The binder covers an exposed strand edge and a neighbouring hydrophobic patch on the type VI secretion system tube protein Hcp from Limnoglobus roseus. It is a 66-residue minibinder that lays its first strand along that edge and brings two helices and a tail against the surface nearby. All structures and binding outcomes here are computed, with no affinity measurement behind them.

Target sequence: MAVDAYIWFNAAQGAATLSPKGETTDQVFSGLNAFDLKDFSFSVENKSTVGSATGGAGGGRIEFKEFEIKKPTDAASPMFFRNCAAGMHYDVVSIAIRKSGGAAGAKTALSGKPYLVFHFGMVFTTKIGWSGPGDEGPSESITFSYGELKIMYYPQKADGTMDTQAKIAEWSQLKNLNKFSATPTGFAK

Starting binder sequence: SARYTLTLKNGDTGREVRIPIEDFFEYLDLFLQNGHRDVLPDSFSADDRALVQEHFRLFAKFLKNS

Folding the sequences together gives this model.
């Protein structure tokens, strides 16, 4: 299945000028100052709960690990490096994944609505890597840690339309609760 | 290979399965709709299948309808 992804950044209140601004030309995501996202990877780890008396299926606990993106080097790259070096956090970093347009000749702008959205709260940059130009041009690999996570998934119904009711996962390791406390900009619901 | 991936790790053995993010959530939804029955394609090995299904069960603890 072909998909497109977009990422956008919101620095803490009072630091809005430190929010990196992307230059995507997508009609929907340009309004969010989003970046076209080259690669996105996210890791989840299951650890057994040794000594736990859980009777639950699966037994164990989930750990949400850092996420990593790759993007082309662009005008915002110096701000990413500065924000990392200064230990600055973002209030929310959001990633949206949307199905690519239809078959050739049937392409629509789509509804522009993503079927999968990640909102990460209290986000710190832990690593920036630069790859020199290959055939794809220069790119950056950026790794982030976060205190909170919200995942929104809109299933495709049998008739091919997208369900209006999301399935939502929320977690805050800051509060040790199944809750996301930050306020995303764009696609919050 | 997919550009948008989820790595699922068994923290006790170090085993990993890398799966396209869209596929993971699609299969998770089917798993939940089908009473936690196996919905994974036959291309998954038995060990990978078990690892993925364990993560489905853990994610289910956090999922809610909006």
């Amino acid at each position: 299945m072909a998909v497109d992804a977009y990422i956008w950044f919101n620095a803490a209140q009072g630091a809005a000028t430190l929010s990196p601004k992307g230059e995507t030309t997508d009609q929907v995501f340009s309004g969010l100052n989003a970046f076209d996202l080259k690669d996105f990877s996210f890791s989840v780890e299951n650890k057994s709960t040794v000594g736990s008396a859980t009777g639950g299926a699966g037994g164990g606990r989930i750990e949400f690990k850092e996420f990593e993106i790759k993007k082309p080097t662009d005008a915002a790259s110096p701000m990413f490096f500065r924000n990392c070096a200064a230990g600055m956090h973002y209030d929310v970093v959001s990633i949206a994944i949307r199905k690519s347009g239809g078959a050739a000749g049937a392409k629509t702008a789509l509804s522009g609505k993503p079927y999968l959205v990640f909102h990460f709260g209290m986000v710190f940059t832990t690593k920036i890597g630069w790859s020199g130009p290959g055939d794809e041009g220069p790119s950056e690999s950026i790794t982030f840690s976060y205190g909170e996570l919200k995942i929104m998934y809109y299933p495709q119904k049998a008739d091919g339309t997208m369900d209006t009711q999301a399935k939502i996962a929320e977690w805050s390791q800051l509060k040790n609760l199944n809750k996301f406390s930050a306020t995303p900009t764009g696609f919050a619901k | 290979s997919a550009r948008y991936t989820l790595t699922l790790k068994n923290g006790d053995t170090g085993r990993e399965v890398r799966i396209p993010i869209e596929d993971f959530f699609e299969y998770l939804d089917l798993f939940l709709q089908n009473g936690h029955r196996d919905v994974l394609p036959d291309s998954f090995s038995a060990d990978d299948r078990a690892l993925v299904q364990e993560h489905f069960r853990l994610f289910a603890k956090f999922l809610k309808n909006s």

Each round alters the working design, the best one so far, which at first is the starting binder.

Round 1 tries Glu54Pro in the binder's second helix, where the glutamate only grazes the target's Asn46 and Gly58. The result is a predicted loss. Proline still brushes Asn46, but it has no backbone NH to donate and probably disturbs the helix.

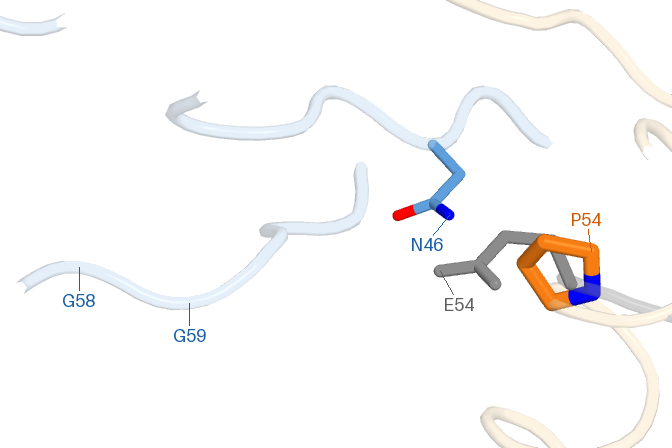
Glu54Pro beside target Asn46, Gly58 and Gly59, with the old side chain gray, the new one orange and target residues blue. The close-ups each come from a single predicted structure, whose polar contacts are dashed; the discussion ignores those that don't recur across predictions.

Round 2 makes Leu58Trp on the same helix, replacing a leucine that rests against the target's Asn46 and Ile62. Predicted binding is essentially unchanged. Tryptophan keeps Ile62 and trades Asn46 for target Phe64, while binder Phe59 shifts from Val44 to Ile151. The larger ring seems to rearrange the packing without improving it.

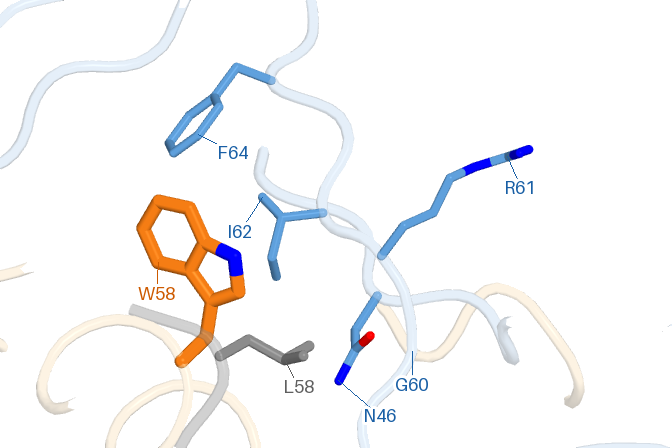
Leu58Trp with target Asn46, Ile62 and Phe64.

In round 3, Phe25Asn changes a first-helix residue that sits among the target's Leu116, Phe118, Ile151 and Tyr153. A large predicted loss follows. The binder can no longer be placed reliably, so its new contacts are unknown. A small polar amide is presumably a poor substitute for a ring on so hydrophobic a patch.

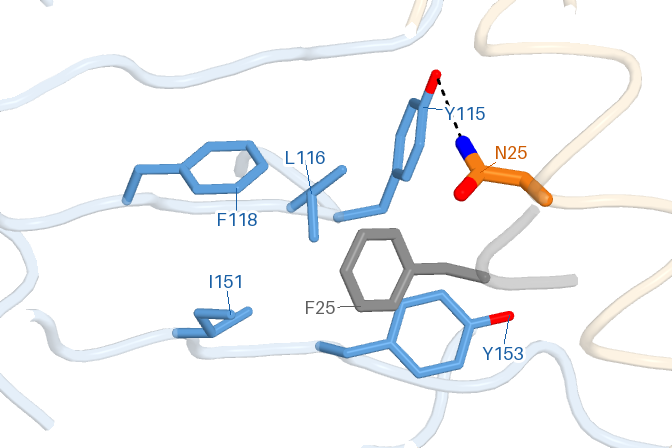
Phe25Asn with target Leu116, Phe118, Ile151 and Tyr153.

Round 4 tests Glu54Arg, again replacing the glutamate that skims the target's Asn46 and Gly58. The prediction holds level. Arginine lies against Asn46 and hydrogen-bonds to it, but a polar contact at the rim may be worth little when water offers the same.

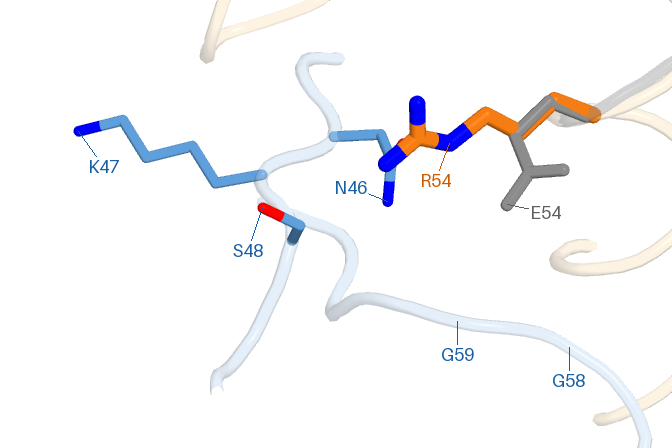
Glu54Arg with target Asn46, Lys47 and Ser48.

Round 5 brings His55Phe to the second helix, where histidine contacts the target's Val44 and Asn46. This gives a predicted gain and becomes the working design. Phenylalanine keeps both partners and adds target Glu45 and Ile62, while binder Tyr4 picks up a hydrogen bond to the backbone of target Ala5. A nonpolar ring likely suits the space between Val44 and Ile62 better than histidine, whose nitrogens are costly to bury.

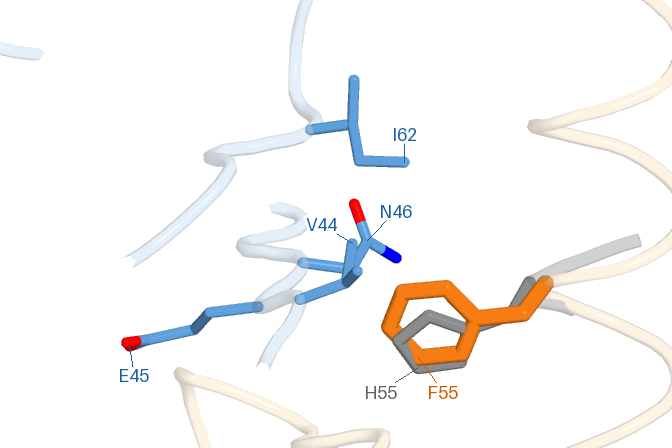
His55Phe with target Val44, Glu45, Asn46 and Ile62.

Round 6 moves to the binder's first strand with Thr5Trp. The threonine pairs through its backbone with the target's Phe40 and Phe42. Neither a gain nor a loss is predicted. Tryptophan makes the same backbone bonds and finds nothing to pack against, suggesting that the main chain does the work here.

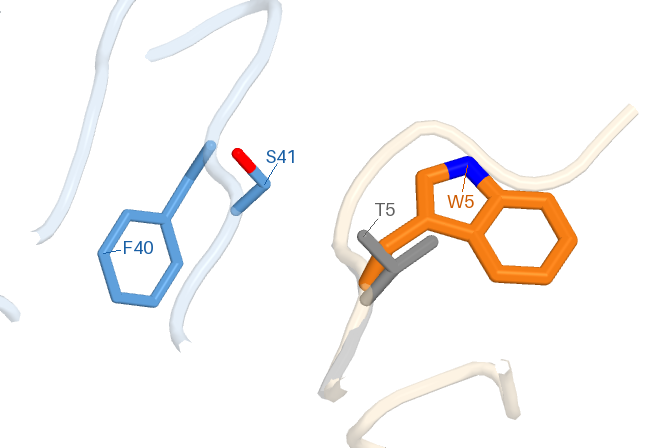
Thr5Trp with target Phe40 and Ser41.

In round 7, Leu8Gly removes a side chain from that strand at a position only lightly touching the target's Val44. Predicted binding stays about where it was. Glycine remains just within reach of Val44, so the leucine apparently adds little to the interface.

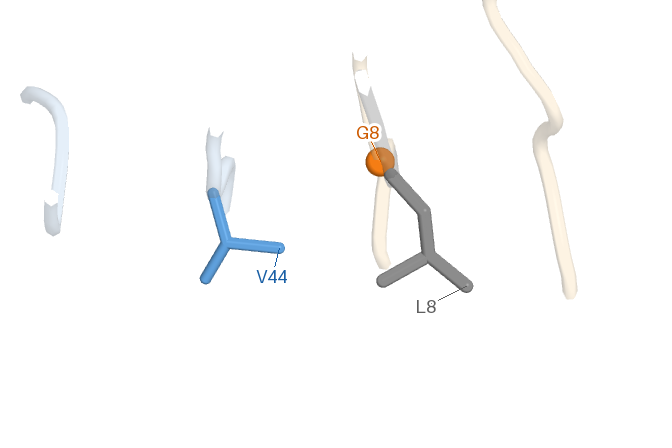
Leu8Gly beside target Val44.

Round 8 introduces Asn10Asp at the end of the strand, where asparagine makes glancing contact with the target's Asn46. The outcome is neutral in the prediction. Aspartate has the same faint contact, and its charge probably stays in solvent.

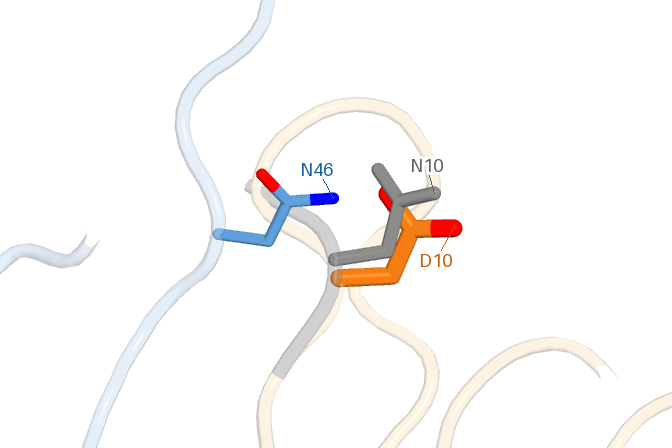
Asn10Asp beside target Asn46.

Round 9 applies Arg3Leu to the loop before the strand. Arginine hydrogen-bonds to the backbone of the target's Val3, and its own backbone pairs with Phe40. The mutation produces a predicted loss. Leucine preserves the Phe40 pairing but cannot make the Val3 bond, and neighbouring binder Tyr4 loses its contacts with target Asp4 and Ala5. Arginine's long polar side chain may help secure this acidic corner of the target.

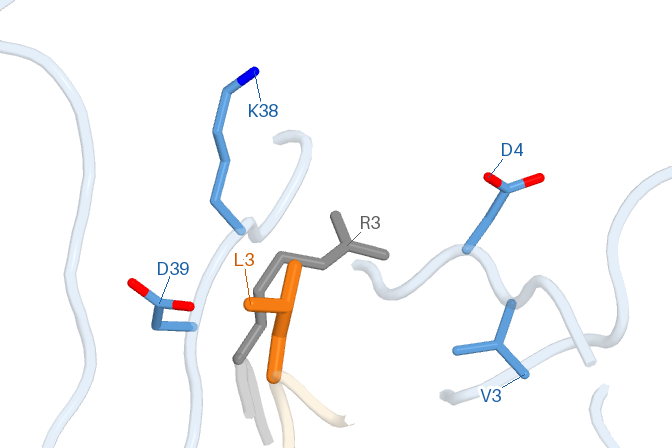
Arg3Leu with target Val3, Asp4, Lys38 and Asp39.

Round 10 examines Phe62Leu at the end of the second helix, where the ring touches the target's Ile62, Ala169, Trp171 and Asn178. A predicted gain results, and the working design now carries His55Phe+Phe62Leu. Leucine keeps target Ile62 and meets Phe64, giving up the other partners. Elsewhere, binder Ile21 reaches target Phe42, and binder Asn65 regains a hydrogen bond to Lys167. The smaller side chain may let the binder settle more comfortably, though the contacts alone do not establish why.

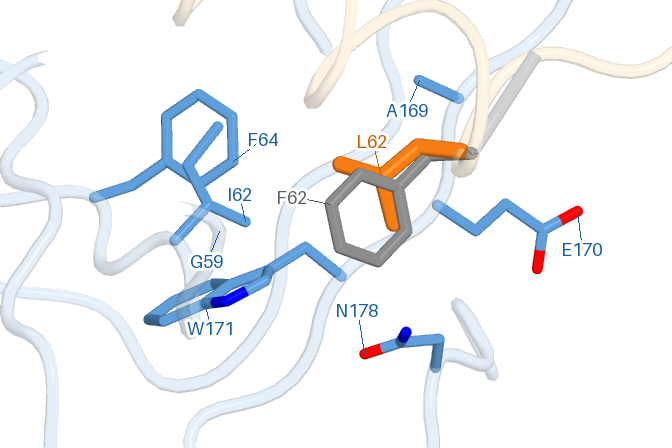
Phe62Leu with target Ile62, Phe64, Ala169, Trp171 and Asn178.

Round 11 returns to the strand with Leu6Ile, replacing a leucine that leans on the target's Phe42. No appreciable change is predicted. Isoleucine touches Val44 as well as Phe42, but the two similarly sized hydrophobic residues appear to serve equally well.

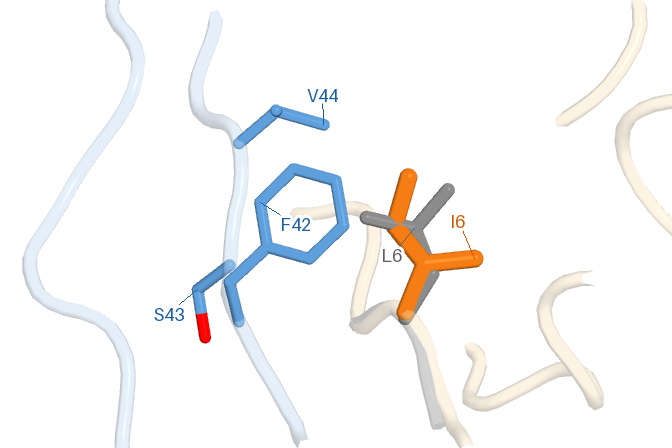
Leu6Ile with target Phe42, Ser43 and Val44.

In round 12 the mutation is Leu63Phe, in the tail, where leucine lies across the target's Lys167, Ile168 and Ala169. The two designs come out about even in predicted binding. Phenylalanine has the same partners, although binder Lys64, Asn65 and Ser66 each lose hydrogen bonding to the target. The tail seems able to loosen somewhat at little overall cost.

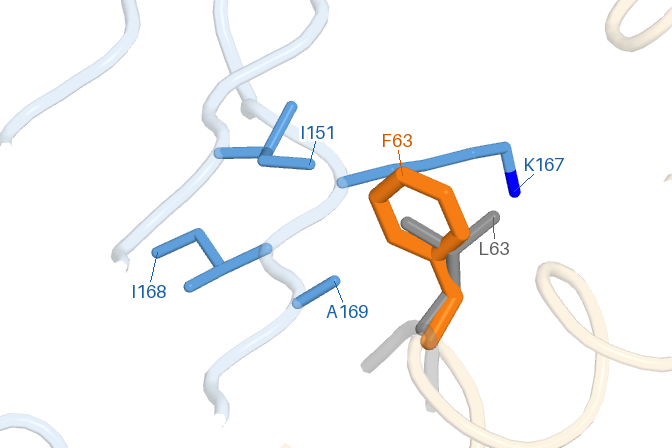
Leu63Phe with target Ile151, Lys167, Ile168 and Ala169.

Round 13 tries Phe25Tyr, adding a hydroxyl to the ring that nestles against the target's Leu116, Phe118, Ile151 and Tyr153. It registers as a predicted loss. Tyrosine retains the other partners but loses Phe118, and binder Tyr4 drops its bond to target Ala5. The hydroxyl probably fits poorly in these nonpolar surroundings and displaces the ring.

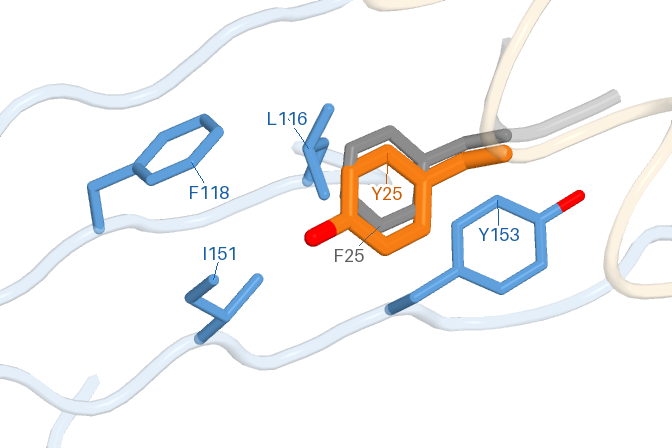
Phe25Tyr with target Leu116, Phe118, Ile151 and Tyr153.

Round 14 makes Glu54Asp, shortening a glutamate that in the current working design hydrogen-bonds to the target's Asn46. Predicted binding hardly moves. Aspartate has no lasting contact with the target, so that bond looks dispensable. Together with the arginine result, this points to helix disruption as the likely trouble with proline.

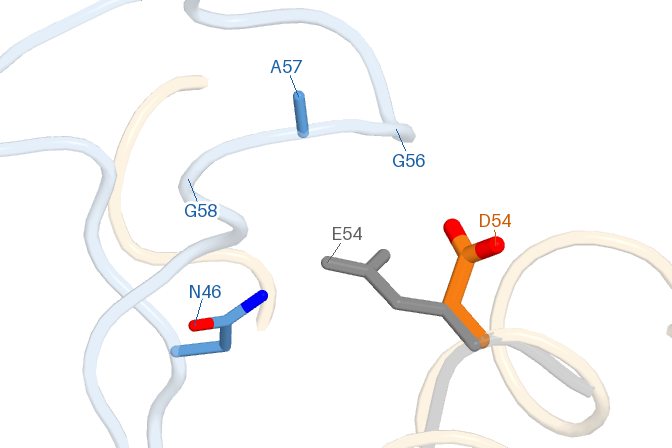
Glu54Asp with target Asn46, Gly56, Ala57 and Gly58.

Round 15 tests Lys9Val in the strand. Lysine pairs through its backbone with the target's Val44 and Asn46 and rests against Glu45. The prediction shows no real difference. Valine reproduces all these contacts, so lysine's positive charge appears unnecessary despite the nearby glutamate.

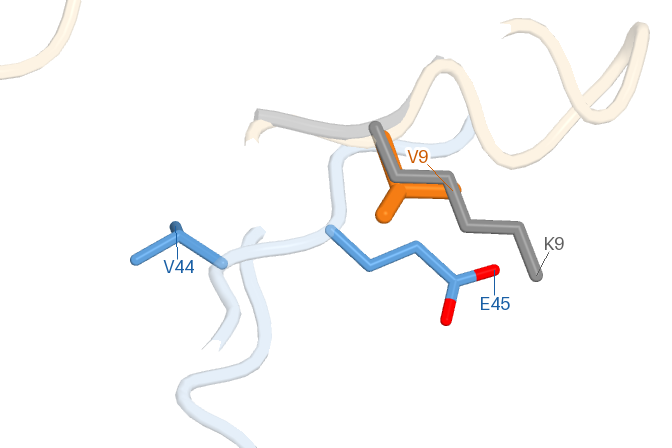
Lys9Val with target Val44 and Glu45.

In round 16, Phe25Leu puts an aliphatic side chain in place of the ring contacting the target's Leu116, Phe118, Ile151 and Tyr153. The predicted loss is large. Leucine reaches only Leu116 and Tyr153, leaving Phe118 and Ile151 behind. Hydrophobicity alone seems insufficient, and the asparagine, tyrosine and leucine results together suggest a need for a broad, wholly nonpolar ring.

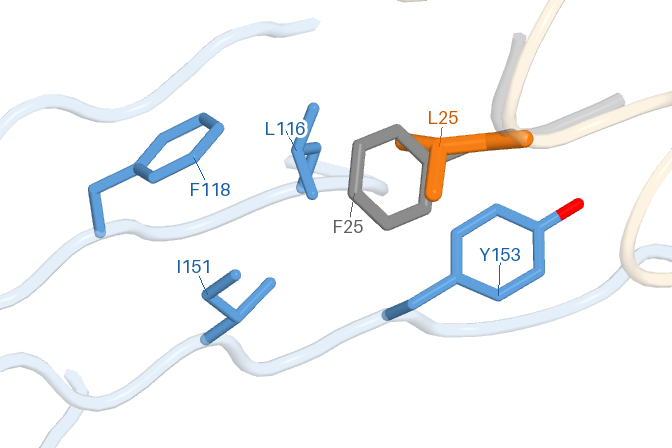
Phe25Leu with target Leu116, Phe118, Ile151 and Tyr153.

Round 17 applies Phe55His, restoring the original residue where phenylalanine touches the target's Val44, Glu45, Asn46 and Ile62. The reversal brings a predicted loss. Histidine stays against Val44 and Asn46 and hydrogen-bonds to the Val44 backbone, but loses Glu45 and Ile62. The bond apparently cannot replace the nonpolar packing, and phenylalanine's advantage persists with Leu62 in the binder.

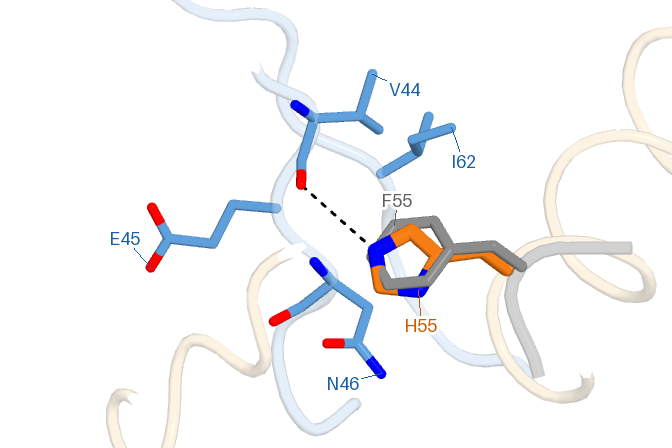
Phe55His with target Val44, Glu45, Asn46 and Ile62.

The best design overall is His55Phe+Phe62Leu, with a large predicted gain over the start and a confidently modelled interface.

Final binder sequence: SARYTLTLKNGDTGREVRIPIEDFFEYLDLFLQNGHRDVLPDSFSADDRALVQEFFRLFAKLLKNS

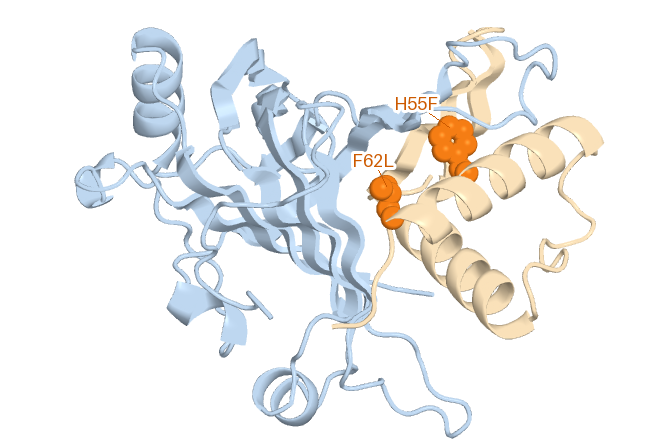
The whole final complex, with the target pale blue, the binder pale orange and the side chains changed from the start as orange spheres.

The predictions favor a binder whose strand pairs with the target's Phe40, Phe42, Val44 and Asn46, flanked by well-fitted hydrophobic side chains. The firmest preference is for phenylalanine at binder position 25, against target Leu116, Phe118, Ile151 and Tyr153. Position 55 favors phenylalanine over histidine for spanning target Val44 and Ile62, while position 62 favors leucine over phenylalanine beside target Ile62 and Phe64. At position 3, arginine is preferred to leucine, and in the final model it forms a salt bridge with target Asp4. Binder Tyr4 and Ile21 also pack into the interface but remain untested.

Binder positions 5, 6, 8, 9 and 10 tolerate the substitutions tried, and position 54 accepts either charge. Extra bulk at 58 or 63 brings no predicted benefit. The changes to avoid are a smaller or more polar residue at 25, proline at helical position 54, and exchanging the nonpolar ring at 55 or the arginine at 3 for side chains that give up their contacts.